Client: How does a binder grip a surface that mixes positive charges, hydroxyl groups and exposed hydrophobic side chains? That is the problem posed by this site on a DUF5329 domain-containing protein from Endozoicomonas.

The target sequence is: MKIFSLTFLLLINISVLNNAYAETPSSEIDHLIAYVARSNCDFIRNGSSHPSSEAVEHMQNKYKYFRKKIKTAEQFIEMSASKSTLSGKPYWIKCPDRKEVPSQAWLLEELSRYRQNK

The starting 92-residue minibinder is: GDAEDRAEGRRIVTANDKAELLYIEFREIASDHAGDPKKAKRKMRRAVRRFARKHPGEALVGELLLALFMRSVYGDEAADREIARVLERIRQ

Predicted starting complex, target first:
């Protein structure tokens, strides 16, 4: 138990680095897009409700425009999926039998789950 | 007056979900052609025509967004007349 040496920490770090290196921001972003696509949730922009297929299209169109600036999954969420670039109003997600939540929070939670389960 | 028209125009365009992507396109065009505003404006007018073909029931929103963008980004004071004219057509 007290033998967690520097060598053990280095081995854990090497494994974590290999996973982090193999888990590129684009793979995390692809996961988030797929997560939205598979949801049964309504996606609310400026008070208008949209099905998941339209939400994916909208996110992908914004991602295309911001691609050069987006280096992380967190930046993807912030710039493509969190709020209107024009109005500044947050996007919302309404899943069956659940309260409305901000799109940003919903996606950050899934990103955290994805990272923990790798 | 002109300030009220600009404020009403902003409310209309921000309530329209499809206008956001056109706005982002205008920003990219303006950035890509910062040294050539005439070319940028020509590309934006083409983008408005594409928007109108894709969303014919919302064509006036695309025109309104362009006028607001010309006023705010390029300081085009003549755009205030265009904003007022498009708002009048929207109200009809």
């Amino acid at each position: 138990m007290k033998i967690f040496s520097l060598t053990f920490l280095l081995l854990i770090n090497i494994s974590v680095l290999n996973n982090a290196y193999a888990e590129t921001p684009s793979s995390e972003i692809d996961h988030l897009i797929a997560y939205v696509a598979r949801s049964n949730c309504d996606f609310i922009r400026n008070g208008s409700s949209h099905p998941s297929s339209e939400a994916v299209e909208h996110m992908q169109n914004k991602y295309k425009y911001f691609r050069k600036k987006i280096k992380t999954a967190e930046q993807f969420i912030e710039m493509s999926a969190s709020k209107s670039t024009l109005s500044g109003k947050p996007y919302w997600i309404k899943c069956p039998d659940r309260k409305e939540v901000p799109s940003q929070a919903w996606l950050l939670e899934e990103l955290s789950r994805y990272r923990q389960n790798k | 007056g002109d300030a009220e028209d600009r404020a009403e125009g902003r409310r209309i365009v921000t309530a329209n979900d499809k206008a956001e992507l056109l706005y982002i396109e205008f920003r990219e065009i303006a950035s890509d052609h910062a040294g050539d505003p005439k070319k940028a404006k020509r590309k934006m007018r083409r983008a408005v025509r594409r928007f109108a073909r894709k969303h014919p029931g919302e064509a006036l929103v695309g025109e309104l967004l362009l006028a607001l963008f010309m006023r705010s980004v390029y300081g085009d004071e003549a755009a205030d007349r265009e904003i007022a004219r498009v708002l009048e057509r929207i109200r009809q």

Consultant: The structures and binding outcomes here are all computational estimates, and none has been measured. The binder lays its second helix across the site, with help from the first. Each variant is compared with the baseline, the best design up to that point.

Client: What happens with E20N/I24L, both on the binder's second helix?

Consultant: The pair is predicted to be very harmful. Originally, the binder's Glu20 forms a salt bridge with the target's Lys62 and hydrogen bonds with His58, Thr85 and Tyr91, while Ile24 rests against the target's Lys62, Tyr65, Phe66 and Thr85. The variant has no reliable binding position. Asparagine is shorter and uncharged, and leucine branches differently, so either could be responsible.

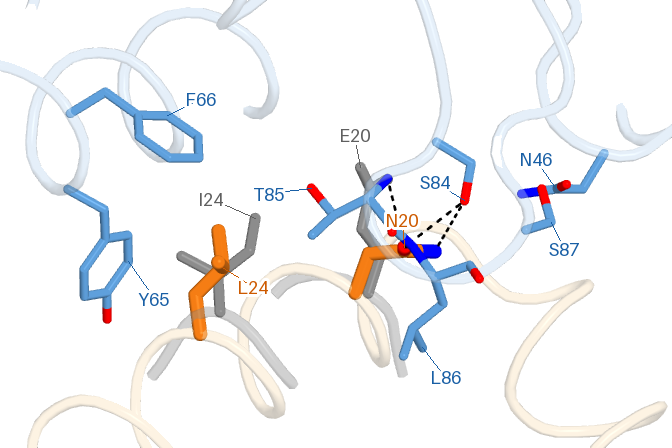
E20N/I24L near the target's Tyr65, Phe66 and Ser84 through Ser87, with old side chains gray, new ones orange and target residues blue. Throughout, dashed lines are the polar contacts of just the one model drawn; the text goes by what most predictions agree on, which may be fewer bonds.

Client: How about T14Q/A19L?

Consultant: This is predicted to be helpful, and becomes the baseline. On the first helix, Gln14 lies against the target's Leu86 and Ser87, as threonine did, but loses the backbone hydrogen bond to Asn46. The binder's Asp17 now bonds to Asn46, and Glu20 trades its hydrogen bonds with His58 and Tyr91 for one with Ser84. Position 19 only grazes the target's Leu86 either way, so the credit cannot be assigned.

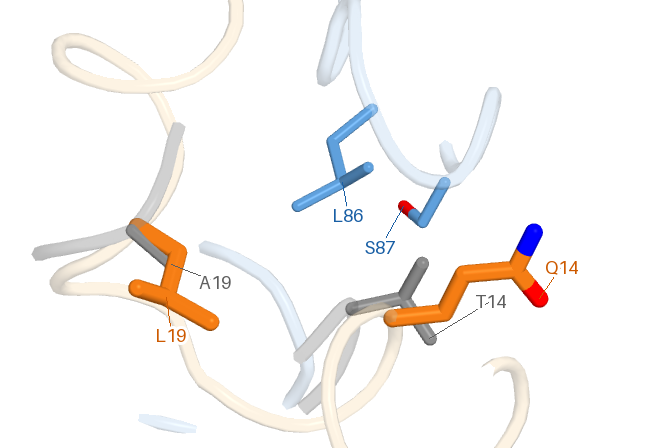
T14Q/A19L beside the target's Leu86 and Ser87.

Client: Does it matter if Y23F removes a hydroxyl from the second helix?

Consultant: It is predicted to be harmless, with no real gain, so Tyr23 stays. Both rings cover the target's Thr85 and Leu86, suggesting that the hydroxyl adds little.

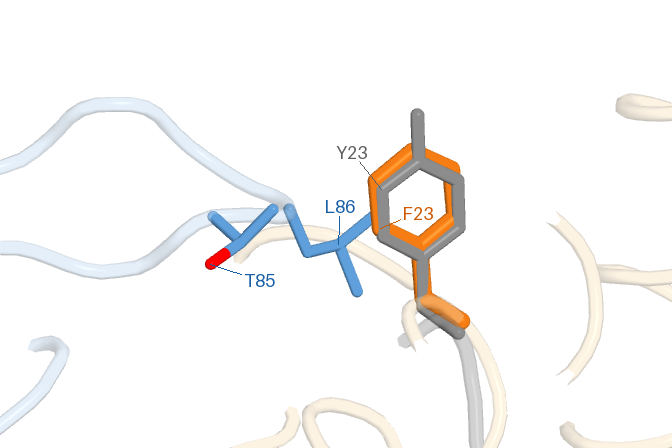
Y23F with the target's Thr85 and Leu86.

Client: And L21I/R27Y, on the same helix?

Consultant: Together they are predicted to be harmful, and are dropped. Leu21 sits against the target's Asn61 and Lys62, whereas isoleucine meets His58, Asn61 and Tyr65. Arg27 only brushes the target's Thr85, and tyrosine finds no lasting partner. The binder's Asp17 also loses its bond to Asn46. Branching next to the backbone may fit poorly at 21, but that change is not isolated.

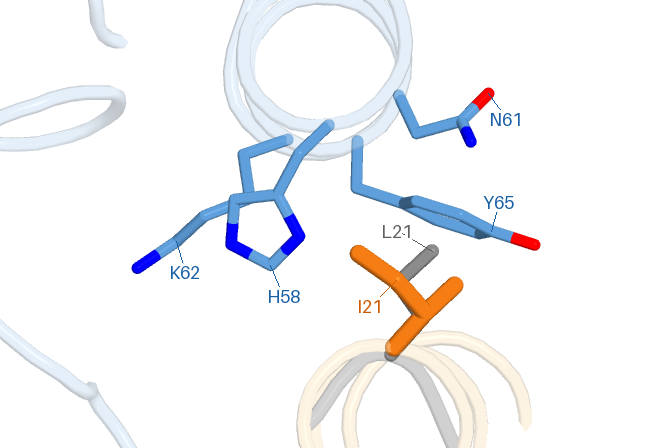
L21I among the target's His58, Asn61, Lys62 and Tyr65.

Client: What if two neighbors shrink, with I24V/E25T?

Consultant: That is predicted to be strongly harmful, so the baseline stands. Val24 keeps the target's Tyr65 and Phe66 but no longer reaches Lys62 or Thr85. Thr25 hydrogen-bonds to Tyr65, against which glutamate had packed, and the binder's Arg27 ends up near the target's similarly charged Lys69. This pair alone cannot show which change costs more.

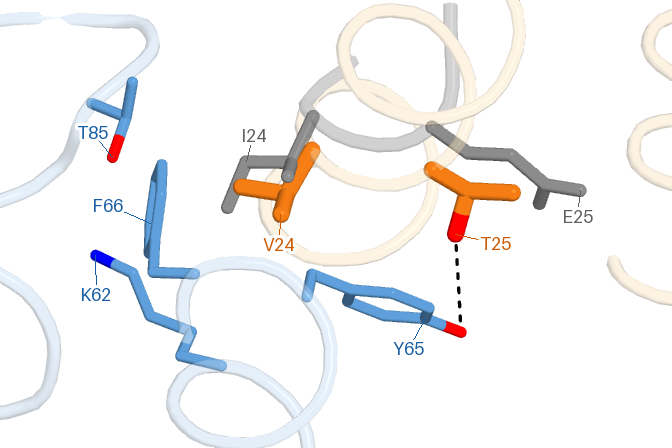
I24V/E25T facing the target's Lys62, Tyr65, Phe66 and Thr85.

Client: How does L19A/R27F fare?

Consultant: It is predicted to be very harmful, and is set aside. Ala19 skims the target's Leu86 just as leucine did, and Phe27 gives up arginine's faint touch on Thr85. The binder's Asp17 and Glu20 lose their bonds to Asn46 and Ser84, although other bonds form. These contacts do not explain so large a drop.

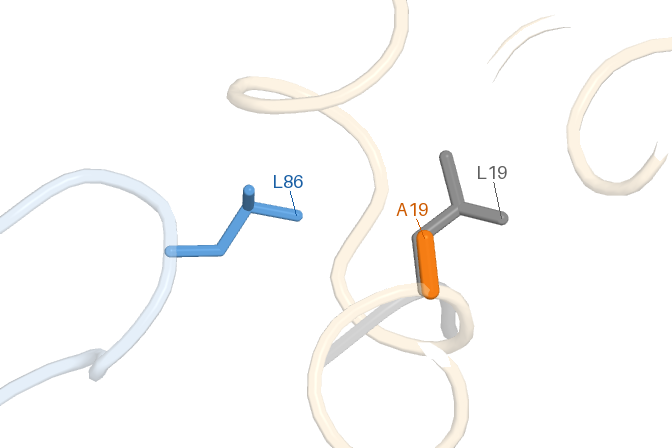
L19A next to the target's Leu86.

Client: What about V13T/E25W, spanning the first and second helices?

Consultant: This combination is predicted to be severely harmful, and is not kept. Val13 lightly touches the target's Leu86 and Glu25 leans on Tyr65, but the variant has no dependable placement. Tryptophan may be too bulky there, though the polar threonine could contribute.

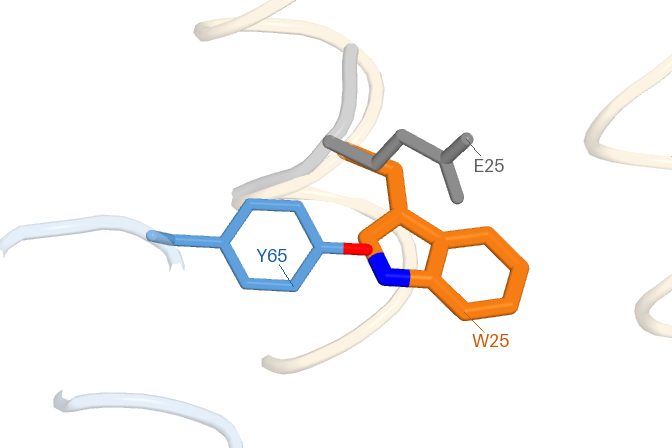
E25W by the target's Tyr65, with the variant laid onto the earlier design's pose.

Client: Suppose D17K/E25N replaces two acids on the second helix?

Consultant: The swap is predicted to be very harmful, so both acids stay. Asp17 forms a salt bridge with the target's Arg45 and hydrogen bonds with Asn46 and His50, while Glu25 contacts Tyr65. No convincing complex emerges afterward. Lysine would plausibly repel Arg45, but asparagine's share is unknown.

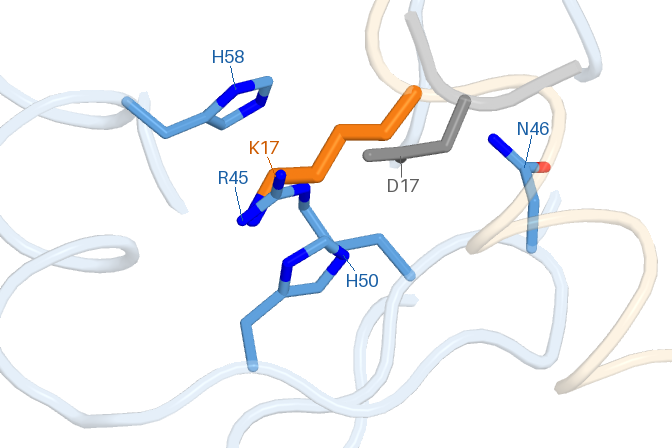
D17K near the target's Arg45, Asn46, His50 and His58, with the variant laid onto the earlier design's pose.

Client: Is polarity without negative charge enough, as in D17H/E20Q?

Consultant: These changes are predicted to be highly harmful, and are discarded. They remove the acids that pair with the target's Arg45 and Lys62, and the binder's position becomes uncertain. Glu20 also accepts hydrogen bonds from the target's Ser84, Thr85 and loop backbone. Glutamine has similar reach but probably cannot replace a carboxylate there, although the effects are not separated.

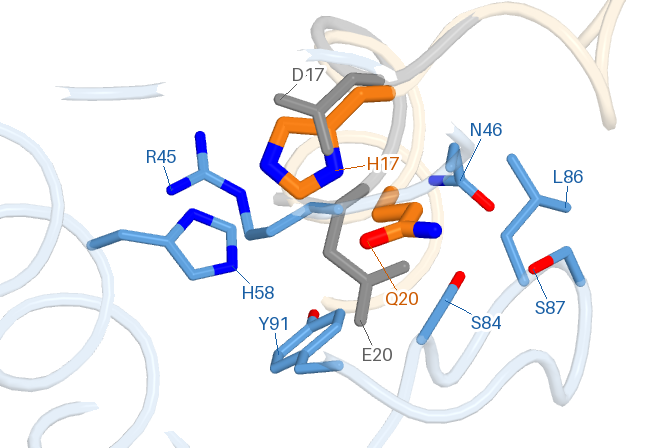
D17H/E20Q near the target's Arg45, Asn46, His58, Ser84 and Tyr91, with the variant laid onto the earlier design's pose.

Client: What does adding an acid with L21D do?

Consultant: On its own it is predicted to be very harmful, and Leu21 stays. Leucine nestles against the target's Asn61 and Lys62, while the aspartate variant lacks a credible bound arrangement. Despite the nearby lysine, this spot seems to want nonpolar surface, and burying a charge is costly.

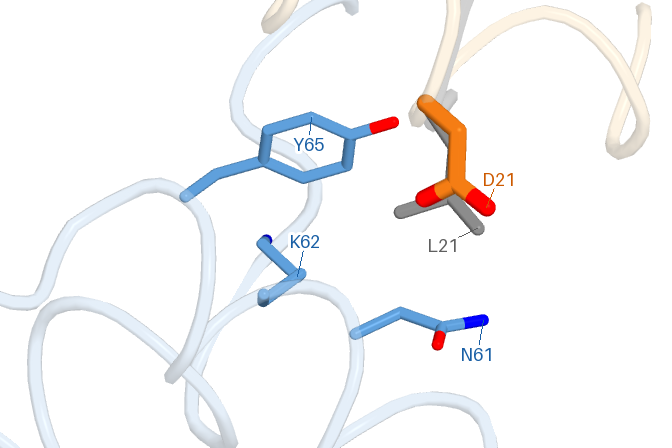
L21D beside the target's Asn61, Lys62 and Tyr65.

Client: And I24V by itself?

Consultant: Alone, it is predicted to be helpful, and joins the baseline. Valine lets go of the target's Lys62 but keeps Tyr65, Phe66 and Thr85. The binder's Leu21 gains contact with His58, Glu25 hydrogen-bonds to Tyr65, and Asp32 forms a salt bridge with Lys68. A slightly smaller side chain may let the helix settle better. This also points to E25T as the problem in the earlier pairing.

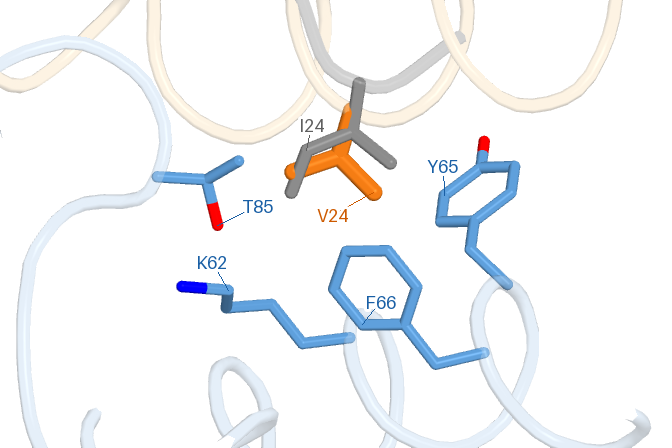
I24V amid the target's Lys62, Tyr65, Phe66 and Thr85.

Client: What comes of two threonines, Y23T/V24T?

Consultant: They are predicted to be extremely harmful, and are not adopted. Tyr23 covers the target's Thr85 and Leu86, and Val24 meets Tyr65, Phe66 and Thr85, but the variant cannot be placed with confidence. Losing the ring and putting a hydroxyl into a hydrophobic patch are both plausible causes.

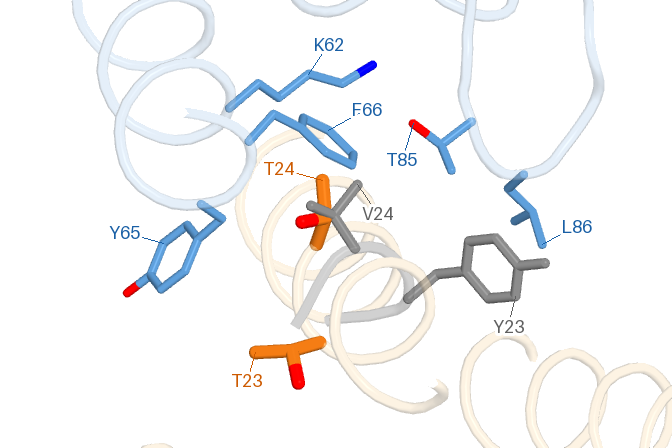
Y23T/V24T with the target's Lys62, Tyr65, Phe66, Thr85 and Leu86.

Client: How about E28Y/E63Q, on the second and fourth helices?

Consultant: The pair is predicted to be helpful, and both changes carry forward. Glu28 touches the target's Tyr65 and forms a salt bridge with Lys69. Tyrosine gives up the bridge but still lies against Tyr65, perhaps a better partner for its ring. Binder position 63 has no stable target contact before or after, though an indirect contribution remains possible.

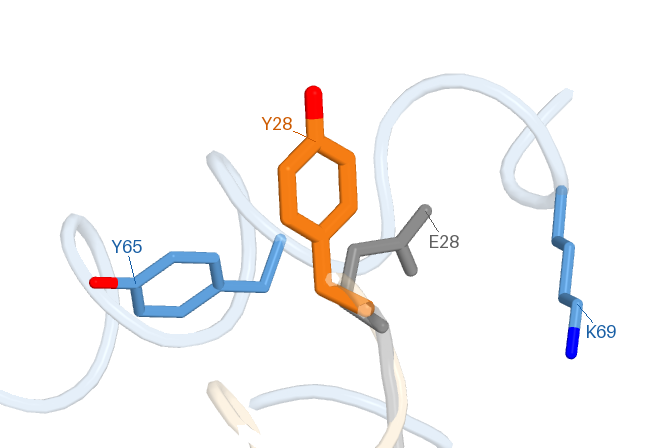
E28Y near the target's Tyr65 and Lys69.

Client: What is the effect of L21V/Y23H?

Consultant: It is predicted to be harmful, leaving the baseline unchanged. Leu21 spans the target's His58, Asn61 and Lys62, but valine reaches only Asn61. His23 keeps the contacts with the target's Thr85 and Leu86 and adds a hydrogen bond to Thr85, while the binder's Val24 shifts from Thr85 to Lys62. The new bond apparently does not make up for reduced nonpolar coverage.

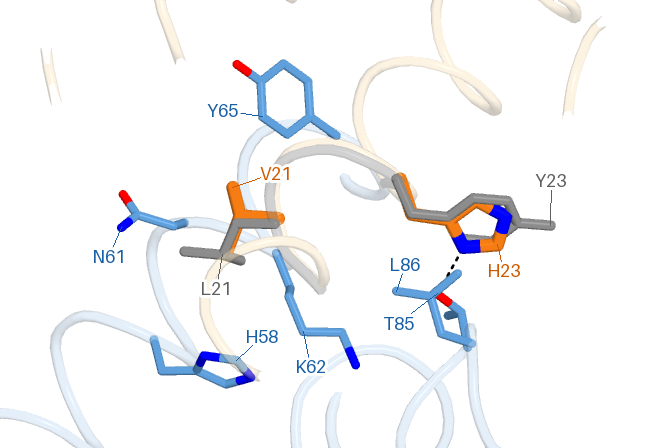
L21V/Y23H with the target's His58, Asn61, Lys62, Tyr65, Thr85 and Leu86.

Client: And R27V/H55N, where position 55 is in a binder loop?

Consultant: This one is predicted to be harmless, but without an advantage it is not retained. Valine removes Arg27's positive charge from near the target's Lys69 and makes no lasting contact. Neither residue at 55 engages the target. That apparent repulsion may therefore matter little.

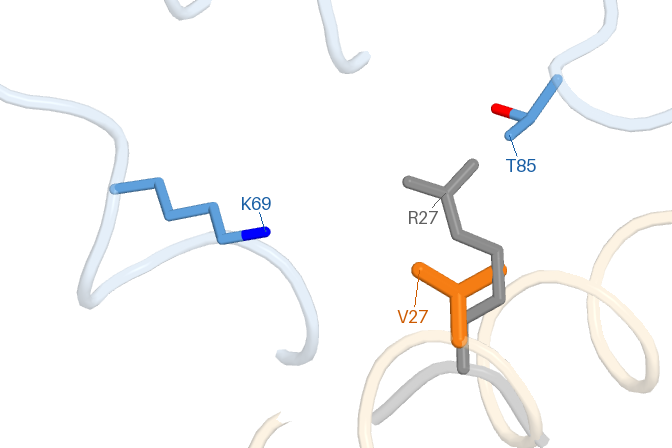
R27V near the target's Lys69 and Thr85.

Client: What if both side chains get shorter in E20D/V24A?

Consultant: Shortening them is predicted to be harmful, so Glu20 and Val24 remain. Asp20 keeps the salt bridge with the target's Lys62 and the bonds to Ser84 and the loop backbone, exchanging the bond to Thr85's side chain for ones to His58 and Tyr91. Ala24 retains Tyr65 and Phe66 but loses Thr85, and the binder's Gln14 loses a bond to Leu86's backbone. Looser packing is a possible cause, but neither change is isolated.

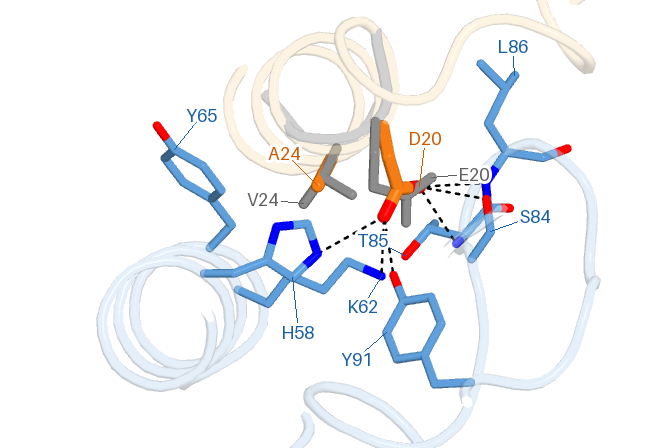
E20D/V24A among the target's His58, Lys62, Tyr65, Ser84, Thr85, Leu86 and Tyr91.

Client: How does D17H do alone?

Consultant: It is predicted to be strongly harmful, and Asp17 stays. Histidine merely rests on the target's Ser48, losing the salt bridge to Arg45 and the hydrogen bond to His50. The binder's Glu20 also loses bonds to Ser84 and Thr85. Aspartate therefore appears to help hold its neighbors in place as well.

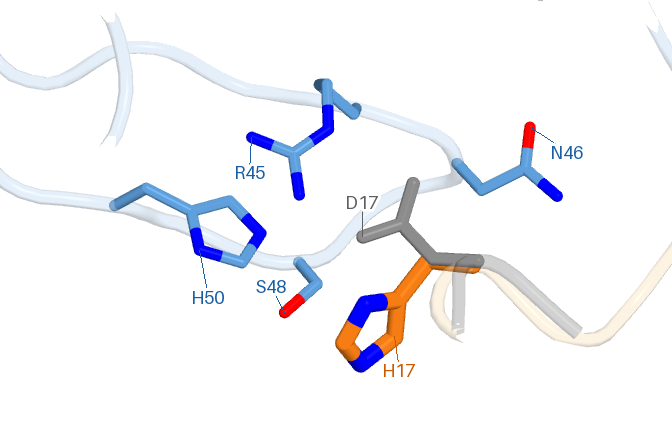
D17H near the target's Arg45, Asn46, Ser48 and His50.

Client: And Y23V?

Consultant: That change is predicted to be harmful, so tyrosine is kept. Valine still touches the target's Thr85 and Leu86, but the binder's Gln14 no longer packs on Leu86, nor Leu21 on Lys62, despite some new contacts elsewhere. Since phenylalanine is tolerated, a broad ring probably covers this loop better.

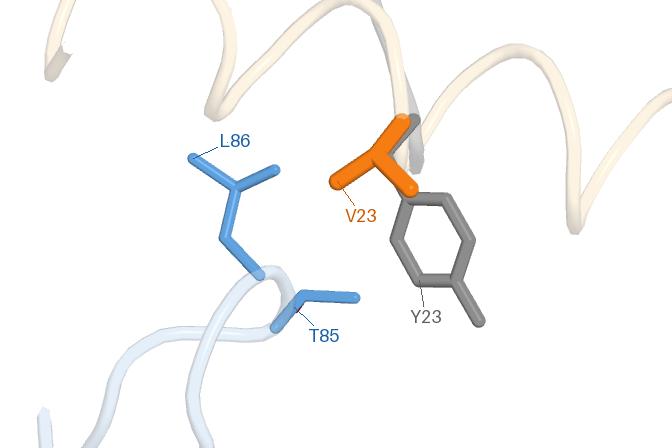
Y23V against the target's Thr85 and Leu86.

Client: Which design comes out best overall?

Consultant: The one carrying T14Q/A19L/I24V/E28Y/E63Q, which is predicted to bind far better than the start, with a confidently modelled interface.

Its sequence is: GDAEDRAEGRRIVQANDKLELLYVEFRYIASDHAGDPKKAKRKMRRAVRRFARKHPGEALVGQLLLALFMRSVYGDEAADREIARVLERIRQ

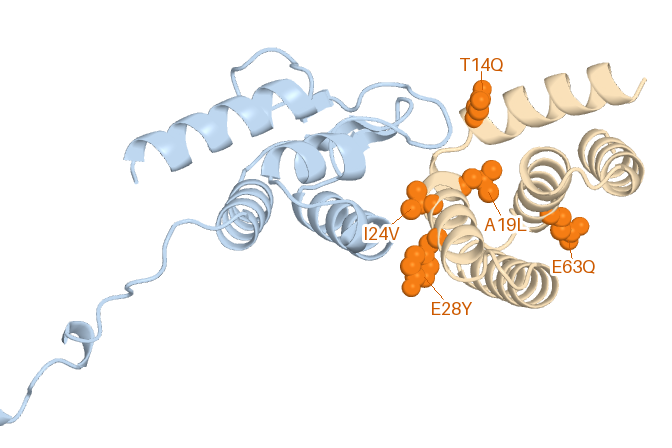
The whole final complex, with the target pale blue, the binder pale orange and side chains that differ from the start as orange spheres.

Client: So what does this target want from a binder?

Consultant: The predictions favor precisely placed acids beside hydrophobic packing on the second helix. They favor aspartate at 17 for the target's Arg45 and His50, and glutamate at 20 for Lys62 and the Ser84 to Leu86 loop. Leucine suits position 21, a tyrosine or phenylalanine ring at 23 covers the target's Thr85 and Leu86, and valine at 24 fits against Tyr65 and Phe66.

Around that core, the best design has Glu25 and Tyr28 against the target's Tyr65, Asp32 paired with Lys68, and its own Gln14 and Leu65 against Leu86. Gln14 and Tyr28 are supported only as parts of paired changes.

The predictions argue against removing the acid at 17, putting one at 21, shrinking the ring at 23 to valine, or using threonine at 25. Less certainly, they disfavor an uncharged residue at 20, a polar one at 24 and an aromatic one at 27.